The starting design is an 88-residue minibinder that sits against a DUF2500 domain-containing protein from Paenibacillus, touching it with two helices and pairing a strand with one of the target's own. All structures and effects here are computed predictions, and real binding may differ.

Target sequence: MENLHFTVERMKLMGIVKTIGAGLSNQAAERVQRSCKVVDKRTRVRGGSGDFSASTYYYITFEFDGGERMELEVKDTDFGMIVIGDRGELHYKGTRFLEFVRVMEA

Starting binder sequence: ELLFSLPISEEVRELIKDNWDIVADYYFYLAGMDLRDQGIEVIGKTDPVPKSDNRIELRIRVERNGEVRIYTLIFEIVGNRLLIYLRQ

The binder's first helix lies against a target helix, while its second brings D25, Y26, Y29 and M33 to the target's E73–K75 stretch. Its second strand carries E41, which forms salt bridges with target R44 and R46, and several sheet residues gather around target F52. Each mutant is built on the template, meaning the best design so far, and compared with it.

Is Y26→A + R36→Y predicted to help or harm binding? It harms it badly. In the second helix, Y26 rests against target V17 and K75, and R36 touches target Y57 and pairs with E73. The mutant gives up both an aromatic ring and a positive charge, and finds no reliable placement. Either loss could be responsible.

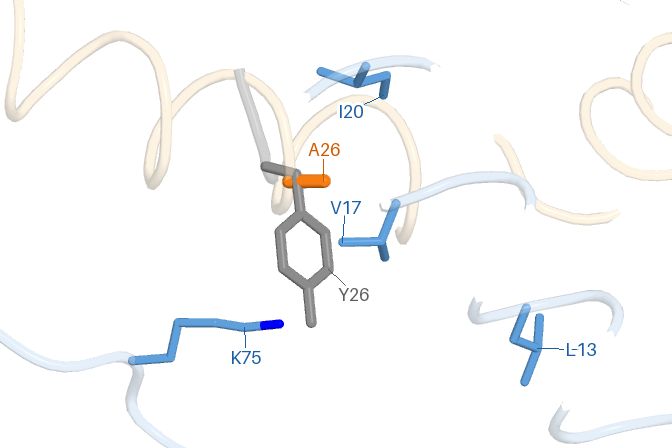
Y26→A is shown with the old side chain gray, the new one orange, and target L13, V17, I20 and K75 blue. In every panel, a dashed line is a polar contact in that particular model; the text counts only contacts that most of the models share.

How does Y29→M + A31→I look for binding? Poor: predicted binding deteriorates sharply. Binder Y29 lies across target E73, V74 and K75 and hydrogen-bonds to the K75 backbone, whereas A31 only grazes target L24. Methionine lacks tyrosine's ring and hydroxyl, and isoleucine adds branched bulk to the helix. Both may help explain why no convincing complex forms.

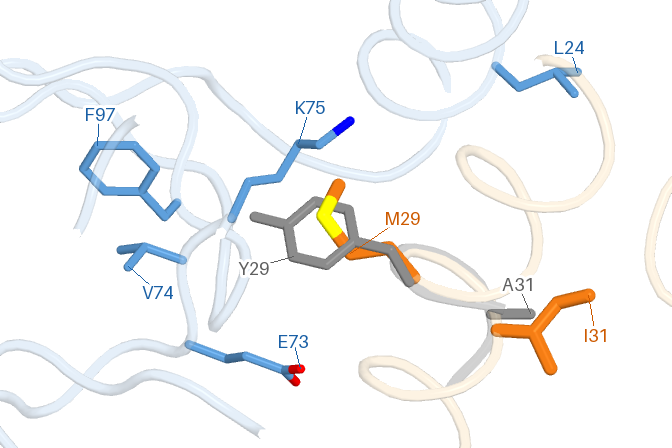
Y29→M + A31→I appears beside target L24, E73, V74 and K75.

Would you expect L15→A + R36→Y + K45→S to push affinity up or down? Up, by the prediction, and this becomes the template. In the first helix, A15 touches target L13 where leucine touched K12 and I16. Y36 keeps no lasting contact, and S45 retains the backbone hydrogen bond to target S53. Binder N19 and D21 gain polar contacts with target R10, while binder L6 moves from target T19 to L24. A resettling of the helices may explain the gain, and the R36 salt bridge appears dispensable.

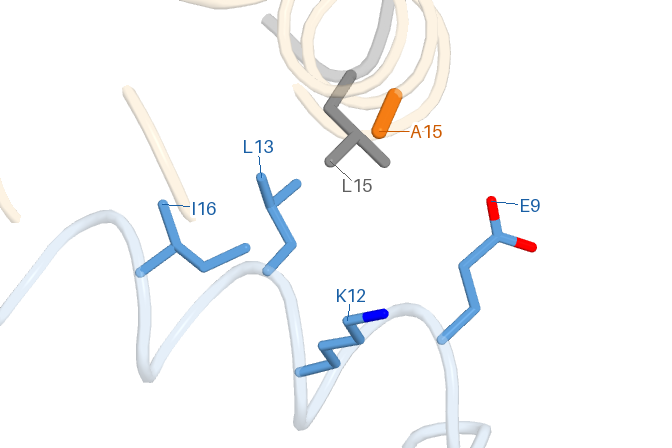
L15→A is drawn with target E9, K12, L13 and I16.

If the A15→M + T46→I mutant were made, would it lose grip on the target? Yes, its modelled grip loosens greatly. A15 touches target L13, and T46, in the second strand, leans on target F52. Both replacements are larger and hydrophobic, but with no dependable structure for the mutant, the contacts leave the loss unexplained.

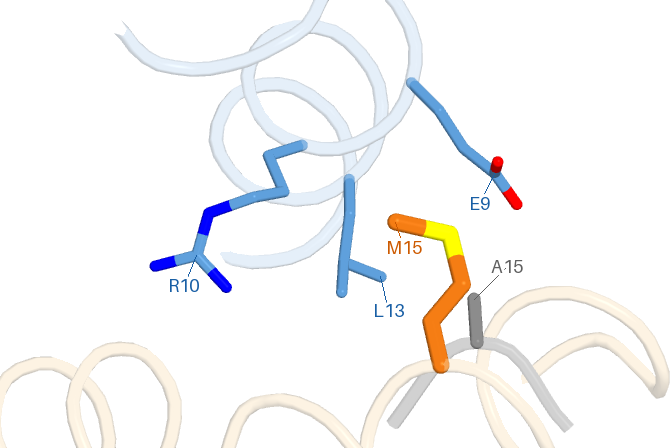
A15→M is laid onto the template's pose near target E9, R10 and L13.

Does I22→W + Y29→W + L30→S leave binding unchanged? No, computed binding falls steeply. Along the second helix, I22 meets target R10 and L13, Y29 covers target E73–K75, and L30 sits over target G21. Two tryptophans may crowd this face while serine leaves a gap, though the mutant's position is too uncertain to tell.

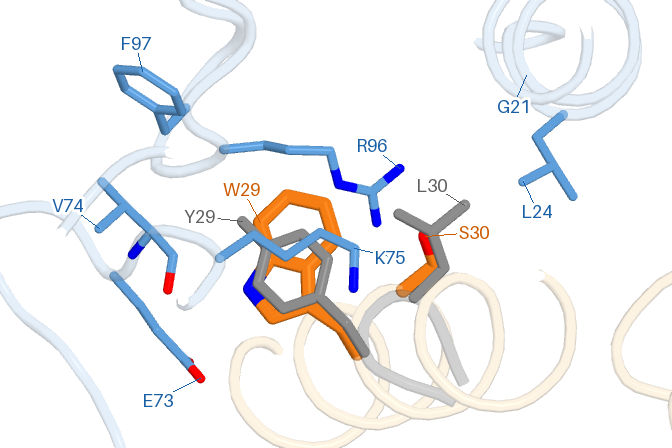
Y29→W + L30→S is shown among target G21, L24, E73, V74 and K75.

Does Y29→R + E41→D enhance binding? No, it is expected to reduce binding severely, and no clear docking emerges. Arginine would replace the ring beside target K75 with a like charge. Aspartate keeps the charge of E41 but is one carbon shorter, so it may struggle to reach target R44 and R46.

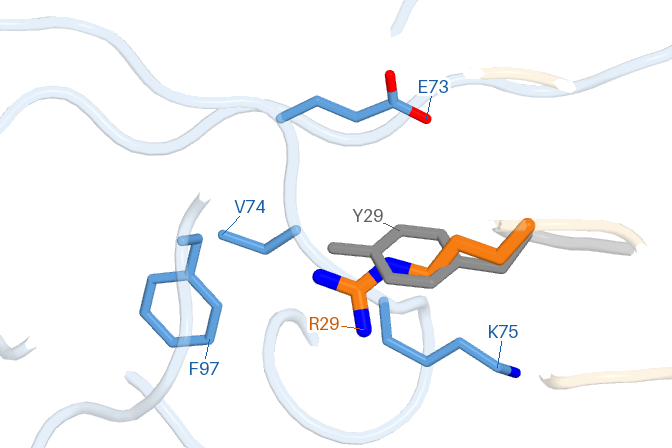
Y29→R is overlaid on the template's pose beside target E73, V74, K75 and F97.

Plainly put, does I43→V + S45→Y help or harm? It helps predicted binding, and both mutations enter the template. V43 touches target R46 just as isoleucine did. Y45 keeps the backbone bond to target S53 and now also rests against that residue. This added packing plausibly supports the strand pairing, although the two mutations are not tested apart.

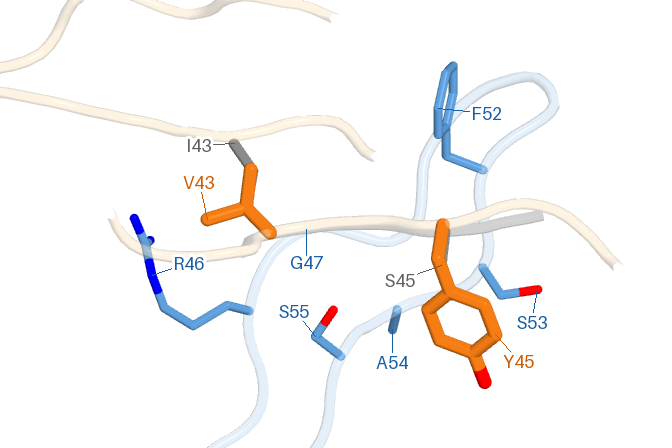
I43→V + S45→Y is drawn with target R46, F52, S53 and S55.

How does Y26→W + D34→N look for binding? Poor, with a large predicted decline and no settled binding position. Y26 now nestles among target M14, V17, K18 and K75, where a larger ring may not fit. D34 only brushes target R96, but neutralizing it could also remove some attraction.

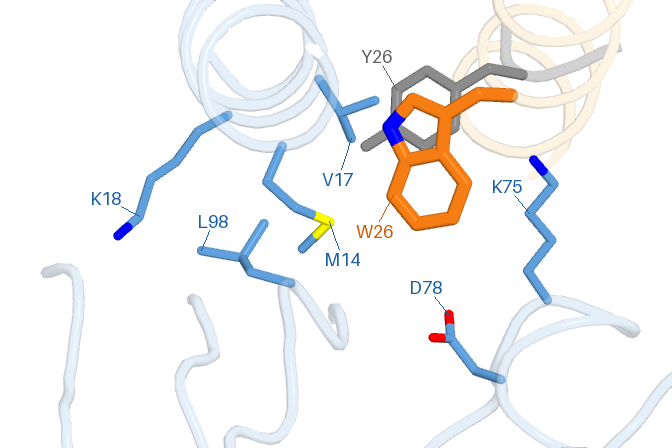
Y26→W is surrounded by target M14, V17, K18 and K75.

In your opinion, does P7→F + D34→G + R59→E move affinity up or down? Far down, as modelled. P7 and D34 make only glancing contact with target I20 and R96 respectively, while R59 lies against target F52. Glycine can destabilize a helix, and glutamate suits an aromatic face less well than arginine, but without a trustworthy complex these remain guesses.

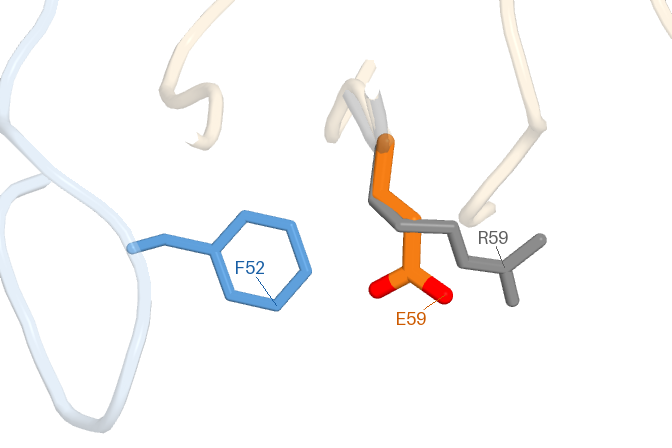
R59→E is superimposed on the template's pose next to target F52.

Would the V12→N + Y27→D mutant lose its grip? Yes, its grip is predicted to loosen drastically. V12 touches target I16, and Y27 both contacts target V17 and hydrogen-bonds to its backbone. Small polar side chains probably suit this greasy stretch of helix poorly, and the mutant has no definite seat.

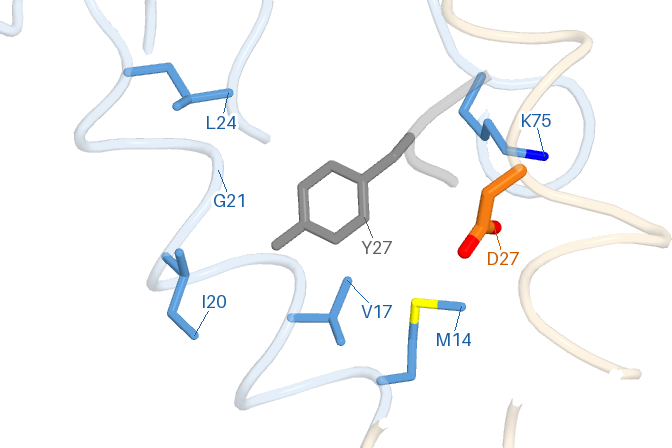
Y27→D is laid onto the template's pose near target V17, I20, G21 and L24.

Does L6→F + E41→V leave binding as it is? No, expected binding drops a long way, and the placement becomes unreliable. L6, in the first strand, fits against target I20 and L24, where phenylalanine might be awkward. Valine cannot replace the salt bridges from E41 to target R44 and R46, which may also cost heavily.

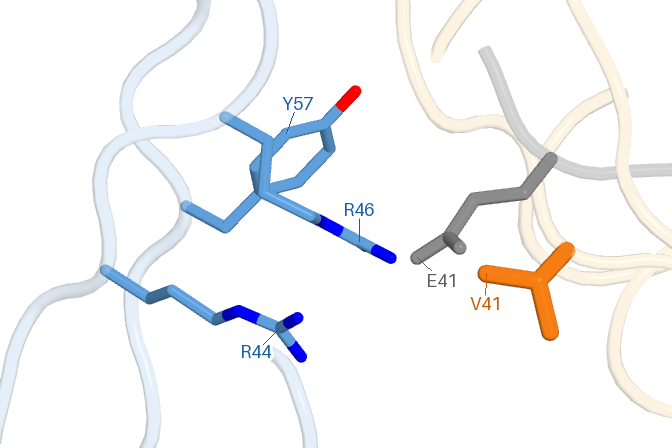
E41→V faces target R44, R46 and Y57.

Does I8→M + D25→I + Y29→H strengthen binding? No, computed binding is much weaker, with no firm arrangement on the target. The loop residue I8 hardly reaches target I20, so suspicion falls more on the other two. Isoleucine forfeits the D25 salt bridge to target K75, and histidine offers target E73–K75 a smaller ring with no hydroxyl.

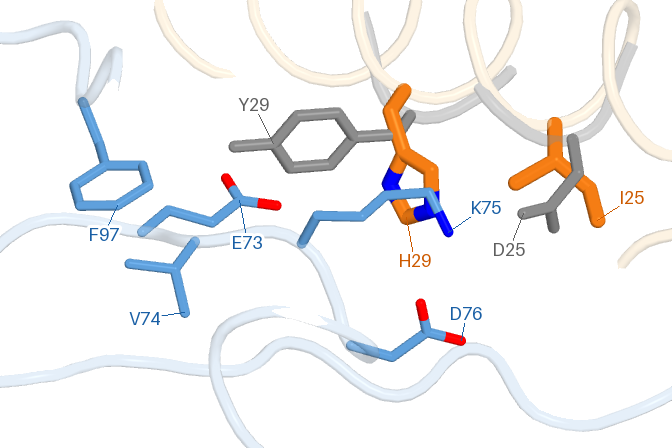
D25→I + Y29→H is overlaid on the template's pose beside target E73, V74, K75 and D76.

Does I16→Q + D25→A + E63→W help or harm binding? It does great harm in the prediction, which cannot place the binder reliably. I16 only skims target L13, but D25 and E63 form salt bridges with target K75 and R46 respectively. Losing both may outweigh any relief from removing a negative charge near target D76.

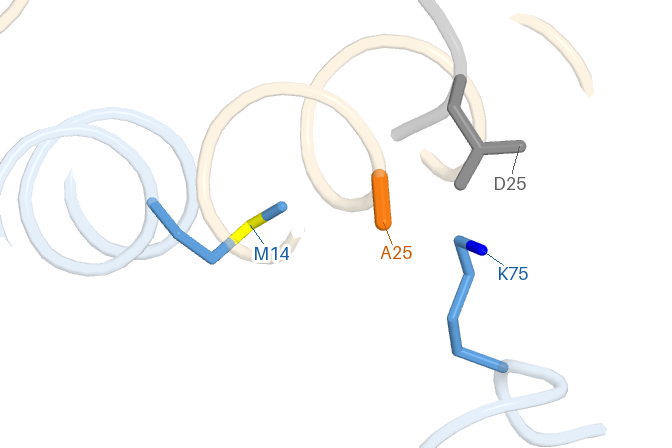
D25→A is set onto the template's pose near target M14 and K75.

What is the outlook for N19→M + L30→Y? Poor: modelled binding deteriorates markedly. In the loop between the helices, M19 touches target F6, R10 and L13 but loses asparagine's hydrogen bond to R10. Y30 reaches target A22 as well as G21. Meanwhile, binder Y29 loses its bond to target K75, and M33 leaves target E73. The new packing seems to come at the expense of more valuable contacts.

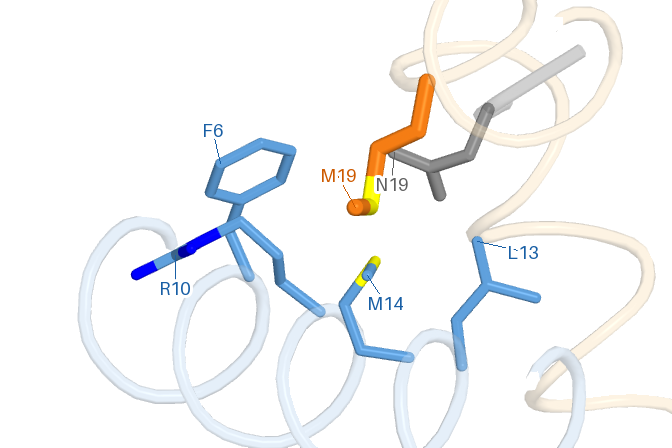
N19→M is shown with target F6, R10, L13 and M14.

Do you think R61→S + E63→D pushes affinity up or down? Neither, it seems: predicted affinity is about the same, and the template stays. S61 still touches target F52, though arginine's hydrogen bond to target S49 is gone, and D63 still pairs with target R46. Shorter side chains apparently suffice here.

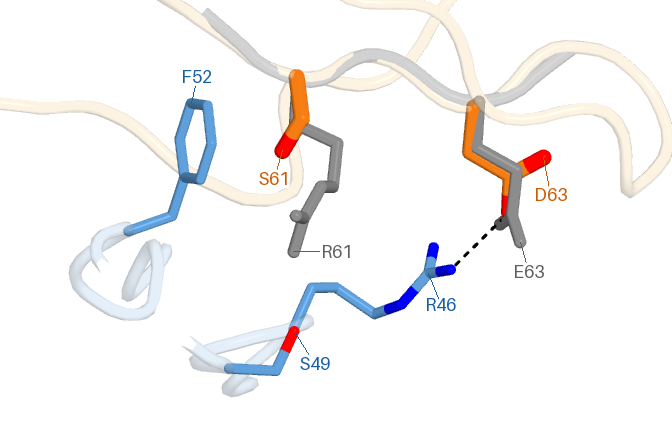
R61→S + E63→D appears with target R46, S49 and F52.

If M33→Y + E41→L were made, would the binder lose grip? Yes, its expected grip slackens greatly, leaving no credible docked position. M33 lies against target E73 and R96, where a rigid ring may fit worse than flexible methionine. Leucine cannot offer target R44 and R46 the negative charge of E41.

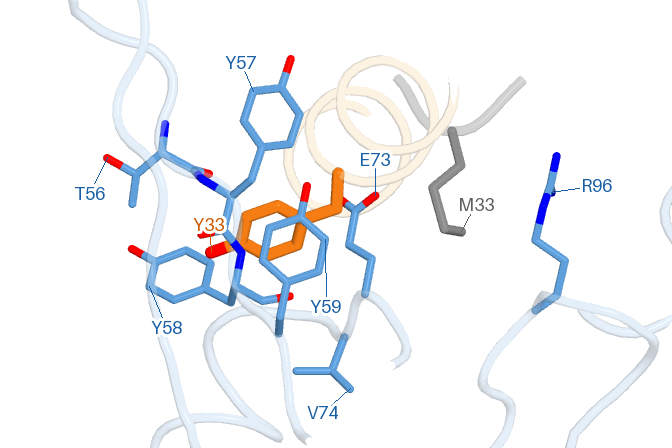
M33→Y is superimposed on the template's pose among target Y57, E73, V74 and R96.

Does A15→M + V43→I leave binding unchanged? No, predicted binding goes up, and both mutations are kept. M15 reaches target E9 and K12 in addition to L13, while I43 restores the starting residue and still touches target R46. Methionine's wider reach is a plausible source of the gain, though it is not isolated. The result also points to T46→I as the likelier problem in A15→M + T46→I, although the templates differ.

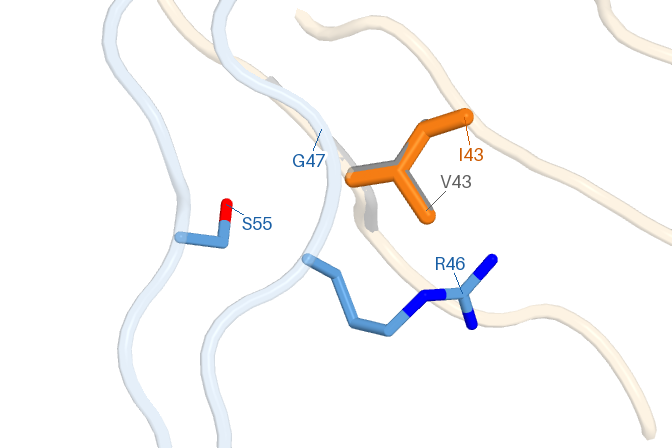
V43→I is drawn beside target R46, G47 and S55.

This mutant is the best design overall and is predicted to bind far better than the start, from which it differs by L15→M + R36→Y + K45→Y.

Final binder sequence: ELLFSLPISEEVREMIKDNWDIVADYYFYLAGMDLYDQGIEVIGYTDPVPKSDNRIELRIRVERNGEVRIYTLIFEIVGNRLLIYLRQ

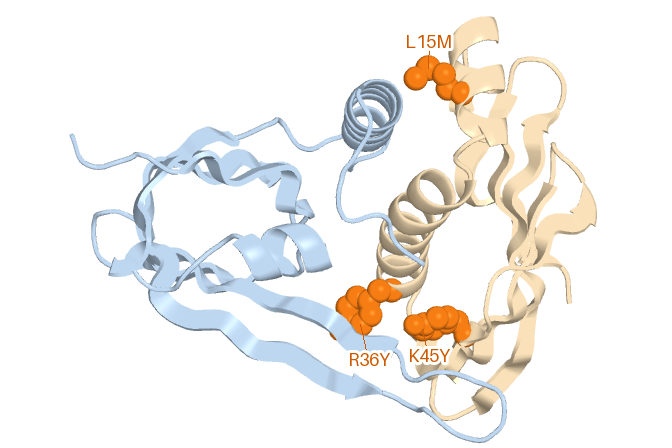
The final complex shows the target in pale blue and the binder in pale orange, with side chains that differ from the start as orange spheres.

The predictions favor a binder that covers the target's helix with hydrophobic side chains at positions 6, 12, 15, 22 and 30 and tyrosines at 26 and 27, edged by polar N19 and D21 for target R10. At target E73–K75, they favor tyrosine at binder position 29, flanked by acidic D25 and flexible M33. Along the sheet, they favor backbone pairing through binder positions 42, 44 and 45, with tyrosine at 45, glutamate at 41 and either acid at 63 for the target's arginines, and T46 and R59 retained around target F52.

Binder positions 36, 43 and 61 show some latitude. The changes to avoid are replacing Y26, Y27 or Y29, even with other aromatics at 26 or 29, shortening or neutralizing E41, removing the charge of D25, and adding bulky rings at 22, 30 or 33. Because every mutant combines mutations, these preferences are inferences, best supported at Y29 and E41, where every replacement accompanies a large predicted loss.